# Side-chain replacements in a minibinder against peptide-methionine (S)-S-oxide reductase

The target was peptide-methionine (S)-S-oxide reductase from Gammaproteobacteria.

Target sequence: METIGLGGSCHWCTEAIFRSLKGVREVEQGWLSAQGLDGMSEGILVRFDPAGIDLYTLIQIHLHTHSCTSNHSLRHRYRSAVYAFSPEQQRASQICLKALQSEFEHPVLTEALRFDAFEPSRQALQDYFYRNPQRPFCQVRISPKLSFLLKQFGAYVDGNKRQVIEQSVVDSDADSAVSPDTSSATESANL

Starting minibinder sequence: MISFSKQKLFLKAMLEFYEENEDDDPKPDDGFNPKKFKSELKALLKELEEMEKNGEKENWEDIF

Structure prediction before any mutation:
């Protein structure tokens, strides 16, 4: 059993991606800090069985599921990082990041940082996607990322989760075809 | 690629969410600061509306 932190995009999206994987035992959504850096950034903690899914694959999926080559305006809130729990894990993560650079046309900005602290999101926000995939945020932002996950990394997706993801992608496409006024009128305060 | 119309709807929904949850989680100013984040979301919405008005193709990077 190993633990890593991952950040780079909205932690609701990152949570859903990693909760979908075989070999991932636990995901906690929250905020991460790194040794020697100020501030907390959105992220997740992933507890995984290396015999079921390895560090390289977790980092590979992470790089392909957030804009890891973009220094966009919210990068301070969405620090692109792997948060390592030991110097050995940090070095292994750096090796993975270097090996994965060839899969991207531009320099990967993701850093292997040393974990400092984690502040969990309030309990009502944990497991955001799987509790209710029908929420607007899930349909607009999360389902497209999970559709990509199925297409490119489907062999790593938990079989029990695949059907939920497939249904959410179908529902997201159907909502796009429904009247524009319907989606803006209901539950406007609910993401 | 998410359409301008969908991205605008999403940004407006996020702004409403953080309006209602502004004081839920006291964090350091640069980490989880609802007022700062709302200001950043408003800036993104304005940028997106200007791109749409100017007839630019949707090339807005997925930052979420």
């Amino acid at each position: 059993m190993e633990t890593i932190g991952l950040g780079g995009s909205c932690h609701w999206c990152t949570e859903a991606i990693f909760r979908s994987l075989k070999g991932v035992r636990e995901v906690e959504q929250g905020w991460l800090s790194a040794q020697g850096l100020d501030g907390m950034s959105e992220g997740i903690l992933v507890r995984f069985d290396p015999a079921g899914i390895d560090l390289y694959t977790l980092i590979q999926i992470h790089l392909h599921t957030h804009s890891c080559t973009s220094n966009h305006s919210l990068r301070h809130r969405y620090r692109s990082a792997v948060y390592a729990f030991s110097p050995e894990q940090q070095r292994a993560s750096q090796i993975c990041l270097k090996a994965l650079q060839s899969e991207f046309e531009h320099p990967v900005l993701t850093e292997a940082l040393r974990f400092d602290a984690f502040e969990p999101s309030r309990q009502a926000l944990q497991d955001y996607f799987y509790r209710n995939p029908q929420r607007p945020f899930c349909q607009v932002r999360i389902s497209p990322k999970l559709s990509f996950l199925l297409k490119q990394f489907g062999a790593y997706v938990d079989g029990n989760k695949r059907q939920v993801i497939e249904q959410s992608v179908v529902d997201s496409d159907a909502d796009s075809a429904v009247s524009p006024d319907t989606s803006s009128a209901t539950e406007s305060a609910n993401l | 690629m998410i359409s301008f119309s969908k991205q605008k709807l999403f940004l407006k929904a996020m702004l409403e969410f953080y309006e209602e949850n502004e004081d839920d989680d006291p964090k350091p100013d640069d980490g989880f600061n609802p007022k700062k984040f709302k200001s950043e979301l408003k800036a993104l919405l304005k940028e997106l509306e200007e791109m749409e008005k100017n007839g630019e193709k949707e090339n807005w990077e997925d930052i979420f």

All structures and binding effects described here were predicted by computation, and none was measured.

## The central loop and its flanking helices

Trial 1, K27→I/F32→A/F37→Y/E40→G, was predicted to weaken binding. In the starting binder, loop residue F32 lay against target W31 and R77, while F37 and E40 in helix 2 met target L74, with E40 also hydrogen bonding to target H76. The variant could not be placed reliably, but alanine and glycine plausibly gave up much of that surface. The starting sequence remained the working design.

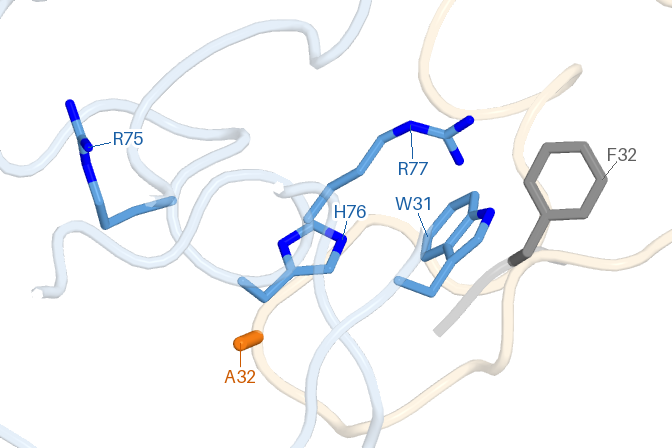
F32→A on the earlier design's pose near target W31, H76 and R77, with the old side chain gray, the new one orange and target residues blue. Only one of the repeated predictions is pictured each time, with dashes for its possible hydrogen bonds; the text follows the consensus of the predictions, so the two can differ.

Trial 2, F10→I/E16→I/G31→W/L44→Q, was expected to give a weaker binder. F10 in helix 1 had rested on target F137, V140 and R141, and L44 in helix 2 on target L74. Glutamine made a nonpolar contact residue polar, and tryptophan added bulk where the loop passed target M40. Either might have hurt, but the new pose was too uncertain to tell.

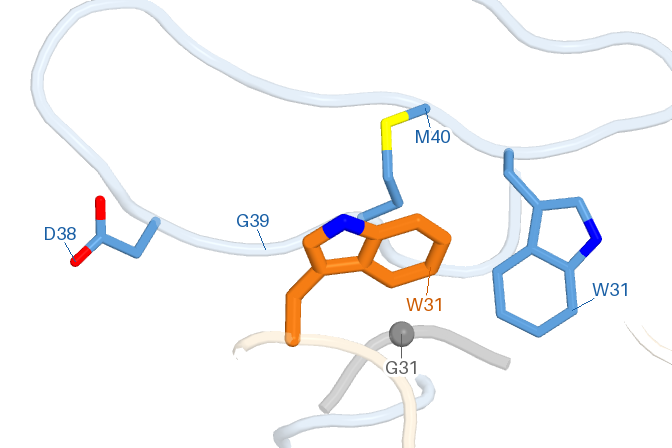
G31→W, overlaid on the earlier pose beside target W31, D38 and M40.

In trial 3, M14→A/N33→Y/F64→M was predicted to weaken binding. The binder's terminal F64 had nestled against target L74, Y78 and R141, and M14 in helix 1 had touched target L191. No dependable pose emerged, though a flexible methionine may have been a poor substitute for the flat terminal ring.

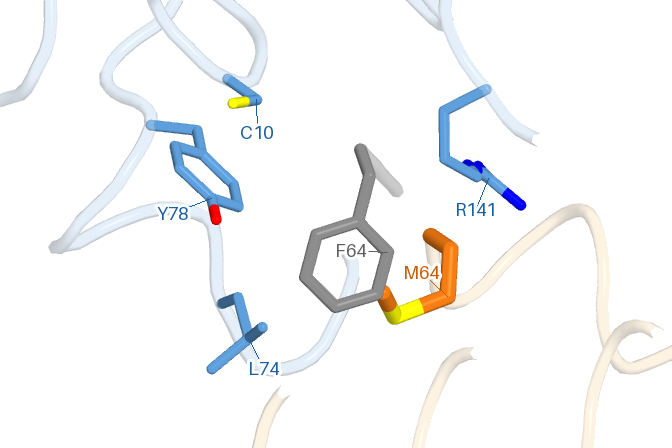
F64→M, overlaid on the earlier pose among target C10, L74, Y78 and R141.

A weaker binder was expected from trial 4, A13→F/F37→Q/I63→L. F37 had covered target L74 and R77, and I63 in the tail had met target H72 and L74. Glutamine removed an aromatic face, leucine moved a side-chain branch, and phenylalanine enlarged a lightly engaged position in helix 1. The new contacts were unresolved, and the effects could not be separated.

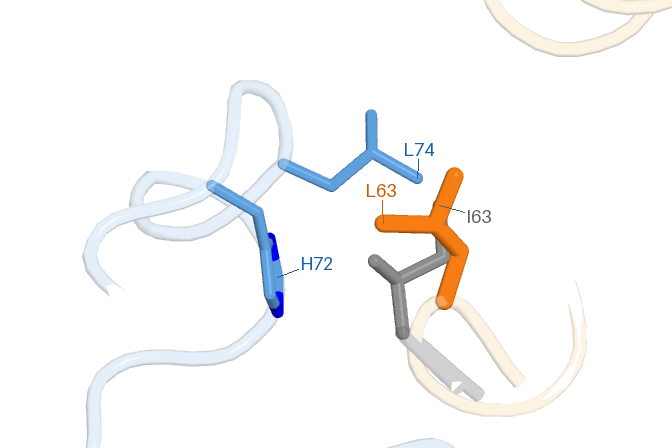
I63→L beside target H72 and L74.

Trial 5 combined I2→W/F17→I/F37→Q/L44→W and was predicted to weaken binding. F17 in helix 1 had leaned on target W12 and L191, and I2 on target R141. The variant lost two interface rings and put large tryptophans where aliphatic side chains had fitted. A poorer shape match was plausible, although its placement remained uncertain.

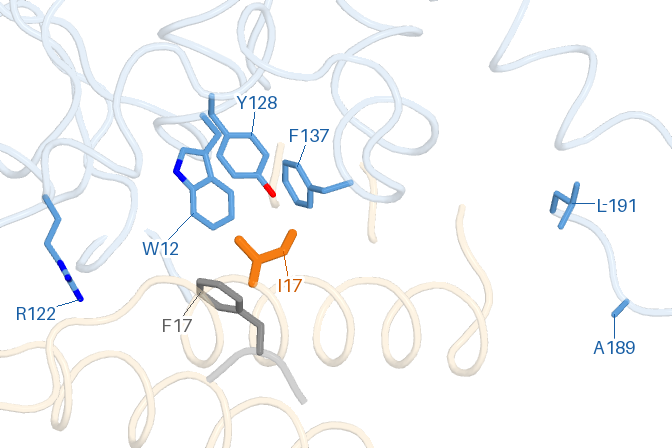
F17→I near target W12, R122, F137 and L191.

The trial 6 variant, E20→I/F37→L, was expected to be a weaker binder. E20 in helix 1 had made no lasting contact, whereas F37 had lain on target L74 and R77. This suggested that nonpolar character alone was insufficient at position 37, but the pose was unreliable, and losing the glutamate could also have mattered.

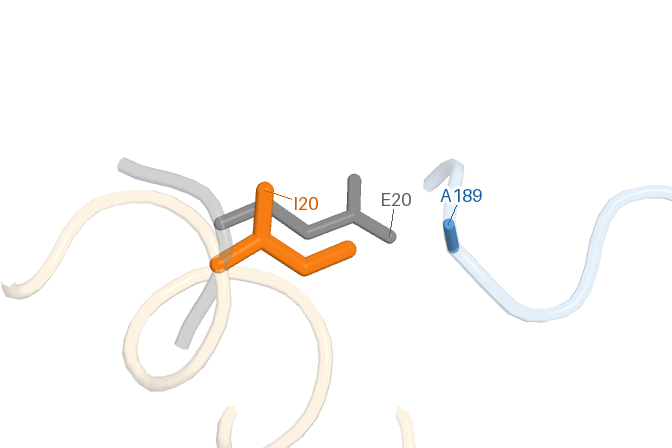
E20→I, overlaid on the earlier pose near target A189.

Trial 7, the single replacement Q7→K, was predicted to weaken binding. Q7 in helix 1 had no consistent partner on the target, and the lysine variant had no well-defined pose. The contacts did not explain the result.

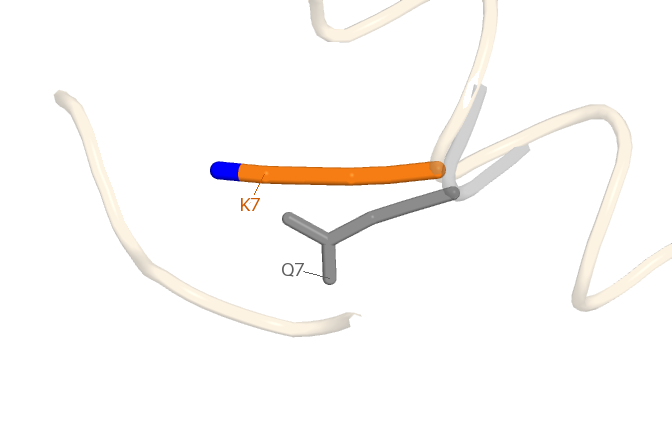
Q7→K on the earlier pose, with no target residue close enough to draw.

In trial 8, F10→W/F32→L/I63→W was expected to yield a weaker binder. All three binder positions had supplied packing: F10 around target V140, F32 at target W31 and R77, and I63 at target H72 and L74. The tryptophans may have been too bulky, though no trustworthy pose was available to check. The working design was still the starting sequence.

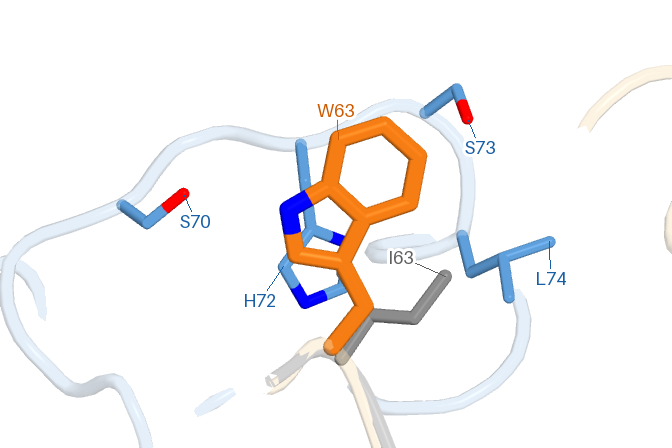
I63→W alongside target S70, H72, S73 and L74.

Trial 9, N33→R, was predicted to strengthen binding. Neither asparagine nor arginine held a steady target contact from this loop position, so direct contacts did not account for the gain. The added positive charge may have acted on the loop's conformation. R33 entered the working design.

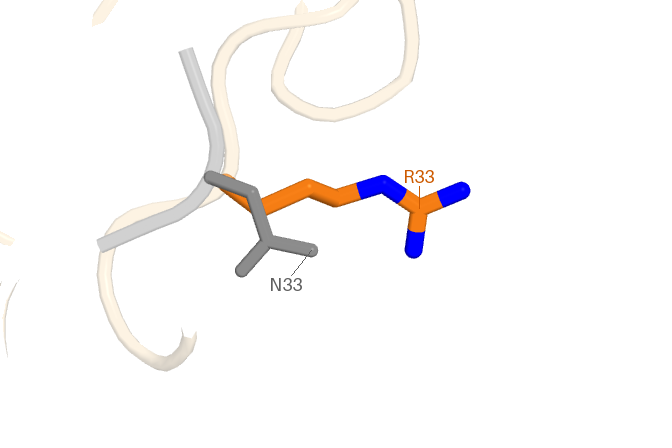
N33→R, with no target residue near enough to be shown.

## Helix 1 and the binder's tail

Trial 10, N21→F/G31→D/E40→D/F64→V, was predicted to weaken binding greatly. N21 in helix 1 had hydrogen bonded to target R122, which a phenylalanine side chain could not do. Valine offered much less surface than F64 had presented to target L74, Y78 and R141. Both were plausible costs, but the variant could not be positioned with confidence and was dropped.

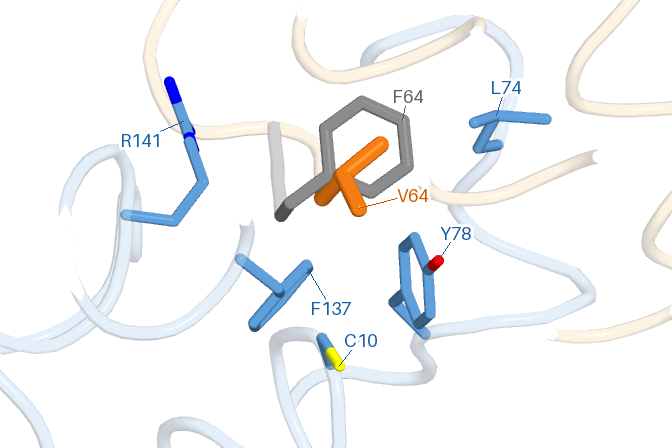
F64→V among target C10, L74, Y78, F137 and R141.

Trial 11, F10→I/N21→H/D25→E, was expected to give a stronger binder. I10 kept target V140 and R141 but let go of target F137, H21 only grazed target R122, and loop position 25 still had no steady partner. The pose shifted, bringing binder A13 onto target F137 and binder M14 onto target C10 and W12.

This new packing along helix 1 may have outweighed the losses, which included the backbone hydrogen bond between binder F64 and target C10. F10→I had also appeared in trial 2, a reminder that a group's outcome need not apply to each member. All three replacements were carried forward.

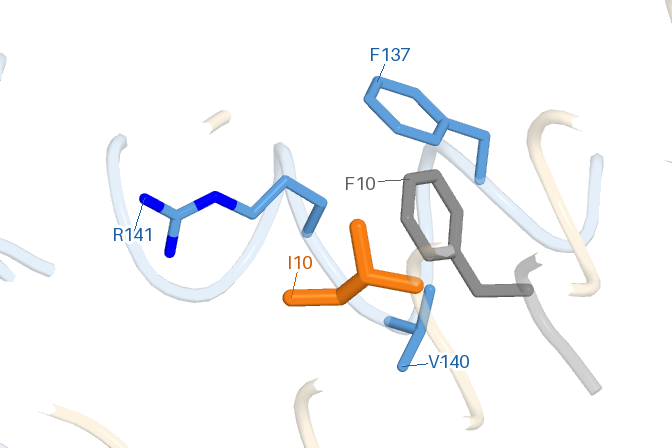
F10→I next to target F137, V140 and R141.

In trial 12, L9→E/D29→N was predicted to strengthen binding. E9 in helix 1 still lay against target V140, as leucine had. Loop residue D29 had sat near the similarly negative target E119, so neutral asparagine probably relieved a repulsion, although this replacement was not tested alone. Binder K27 gained packing against target E119, and binder K6 a hydrogen bond to the backbone of target V140, while the loop lost backbone bonds to target R77. Both replacements joined the working design.

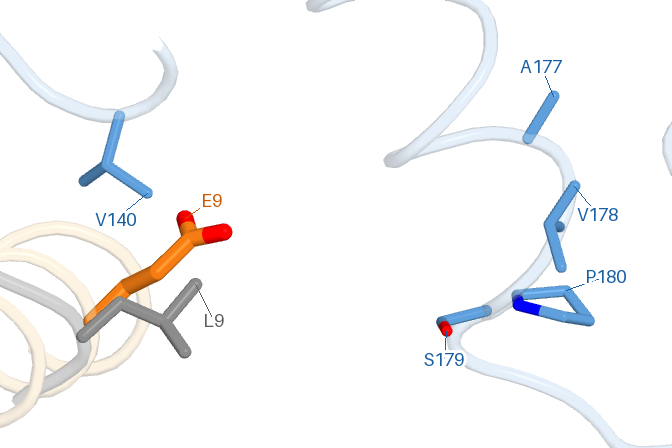
L9→E near target V140 and the target stretch from A177 to P180.

Trial 13, A13→F alone, was expected to produce a much weaker binder. Alanine had fitted against target P136 and F137, but phenylalanine met target W12 in a shifted pose. Binder K6 and E9 lost their hold on target V140, and binder M14 left target C10. In this sequence the ring apparently could not be accommodated without displacing helix 1, and new contacts, including a salt bridge from binder E25 to target R77, did not compensate. The working design was unchanged.

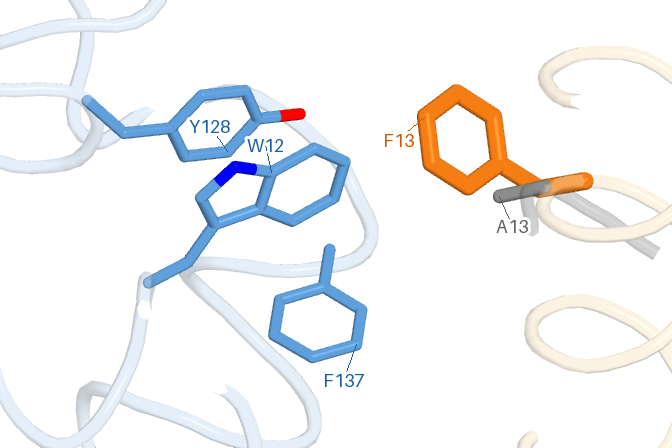
A13→F near target W12, Y128 and F137, with the old binder overlaid on the new pose.

## The target's W12 and E119 surfaces

Trial 14, E25→Y/F32→M/E61→D, was predicted to weaken binding sharply. Binder F32 had rested on target W31 and R122, whereas methionine only brushed target H76 and R77. Y25 reached target W31, but the backbone bond from that position to target R122 disappeared. In the tail, D61 preserved the hydrogen bond to target S70. The loss therefore seemed more likely to lie in the central loop, and the set was discarded.

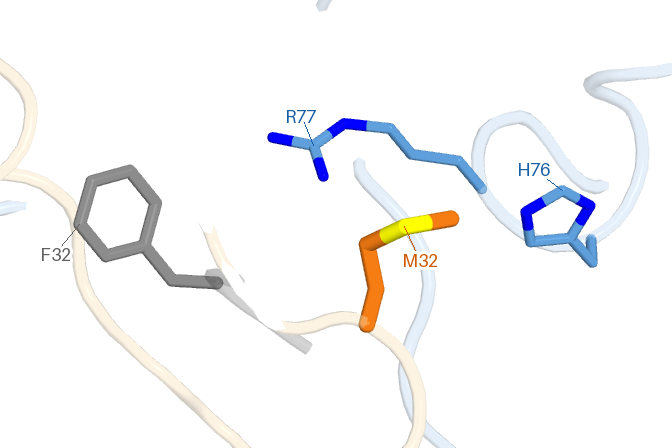
F32→M near target H76 and R77, with the old binder overlaid on the new pose.

The trial 15 variant, A13→F/M14→H/K27→G/E61→D, was expected to be a stronger binder. This time F13 lay across target P136, F137 and V140, while H14 kept methionine's contacts with target C10, W12 and F137. G27 gave up a salt bridge to target E119, but binder P28 settled against that residue and binder N29 against target M40. Binder H21 gained a hydrogen bond to target R122, and D61 retained the one to target S70.

The contrast with trial 13 showed that the effect of F13 depended on its company. Histidine next door or a more flexible loop may have let the ring fit, but no variant isolated either. All four replacements passed into the working design.

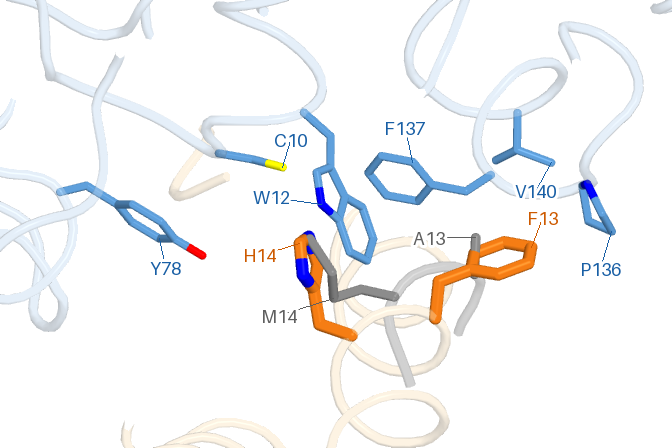
M14→H and A13→F beside target C10, W12, P136, F137 and V140.

Trial 16, F13→A/R33→S, was predicted to weaken binding substantially. A13 still touched target P136, F137 and V140, though with a far smaller side chain. R33 had by now formed a hydrogen bond to the backbone of target M40, despite lying near the positive target R77, and serine made no lasting contact. Binder Y18 and H21 also lost their hydrogen bonds to target R77 and R122, respectively. Either replacement could have loosened the interface, and neither was kept.

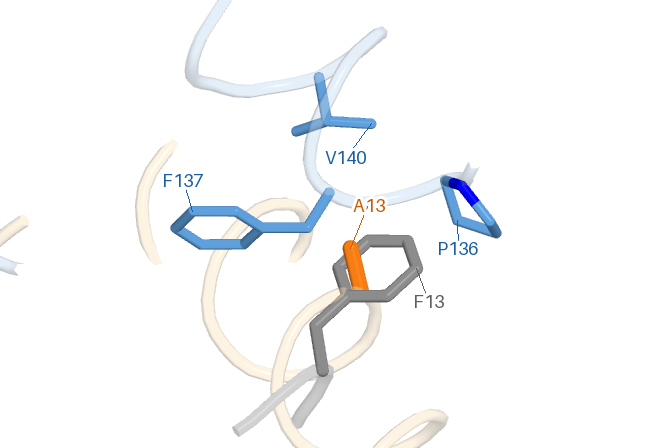
F13→A against target P136, F137 and V140.

A far weaker binder was expected from trial 17, F17→H/N29→G/F32→A. F17 had lain against target W12 and L125, N29 against target M40, and F32 against target R122, with both loop residues bonding to target E119 through their backbones. None of the new residues held a steady contact, and the pose shifted. A more polar ring in helix 1 and smaller loop side chains probably removed support at both sites. The replacements were rejected.

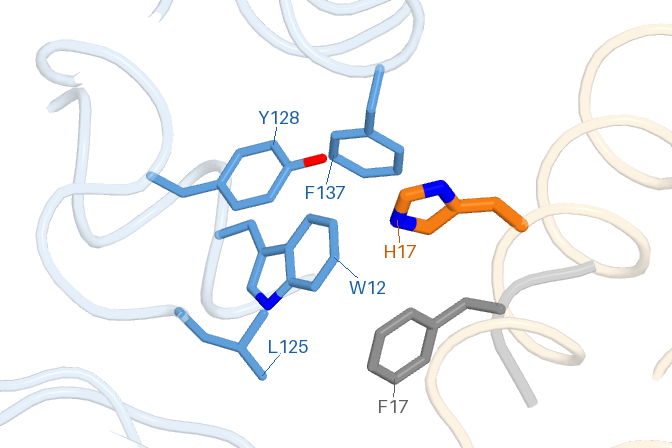
F17→H near target W12, L125, Y128 and F137.

## The interface as a whole

The best design came from trial 15 and was expected to be a far stronger binder than the starting sequence. It carried L9→E/F10→I/A13→F/M14→H/N21→H/D25→E/K27→G/D29→N/N33→R/E61→D.

Final sequence: MISFSKQKEILKFHLEFYEEHEDDEPGPNDGFRPKKFKSELKALLKELEEMEKNGEKENWDDIF

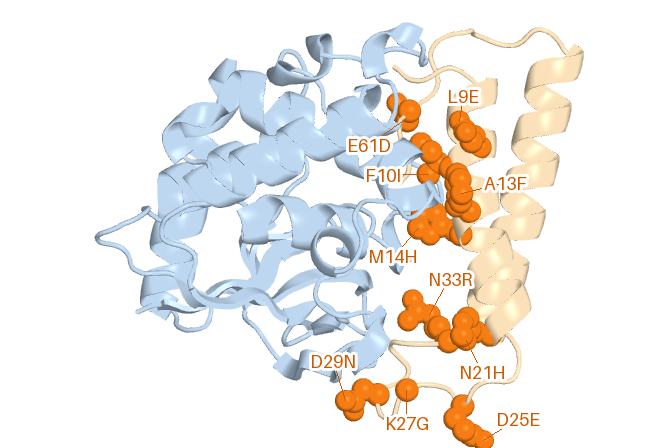
The final complex, with the target pale blue, the binder pale orange and side chains that differ from the start shown as orange spheres.

The predictions favored a helix 1 that covered the target's largely nonpolar W12, P136, F137 and V140 surface with rings at binder positions 13, 14 and 17, while I10 rested on target R141. Phenylalanine at 13 suited this face only alongside the other trial 15 replacements. Polar side chains secured the edges: binder K6 bonded to the backbone of target V140, binder Y18 to target R77, and binder H21 and D24 to target R122.

In the central loop, the favored arrangement offered backbone hydrogen bonds to target E119, with neutral asparagine at 29, phenylalanine at 32 and arginine at 33. Around target L74, R77 and Y78, it retained the binder's aromatic F37 and F64 and aliphatic L44 and I63. Acidic side chains had a place where they found partners, as binder E40 did with target H76, D61 with target S70, and D62 with target R141.

The predictions argued against negative charge beside target E119 and against enlarging position 13 in isolation. Every variant that replaced binder F17, F32, F37, E40, L44, I63 or F64 was also expected to bind more weakly. Those replacements always came in groups, so the case for keeping any one of these residues rested on its modelled contacts and the recurring pattern.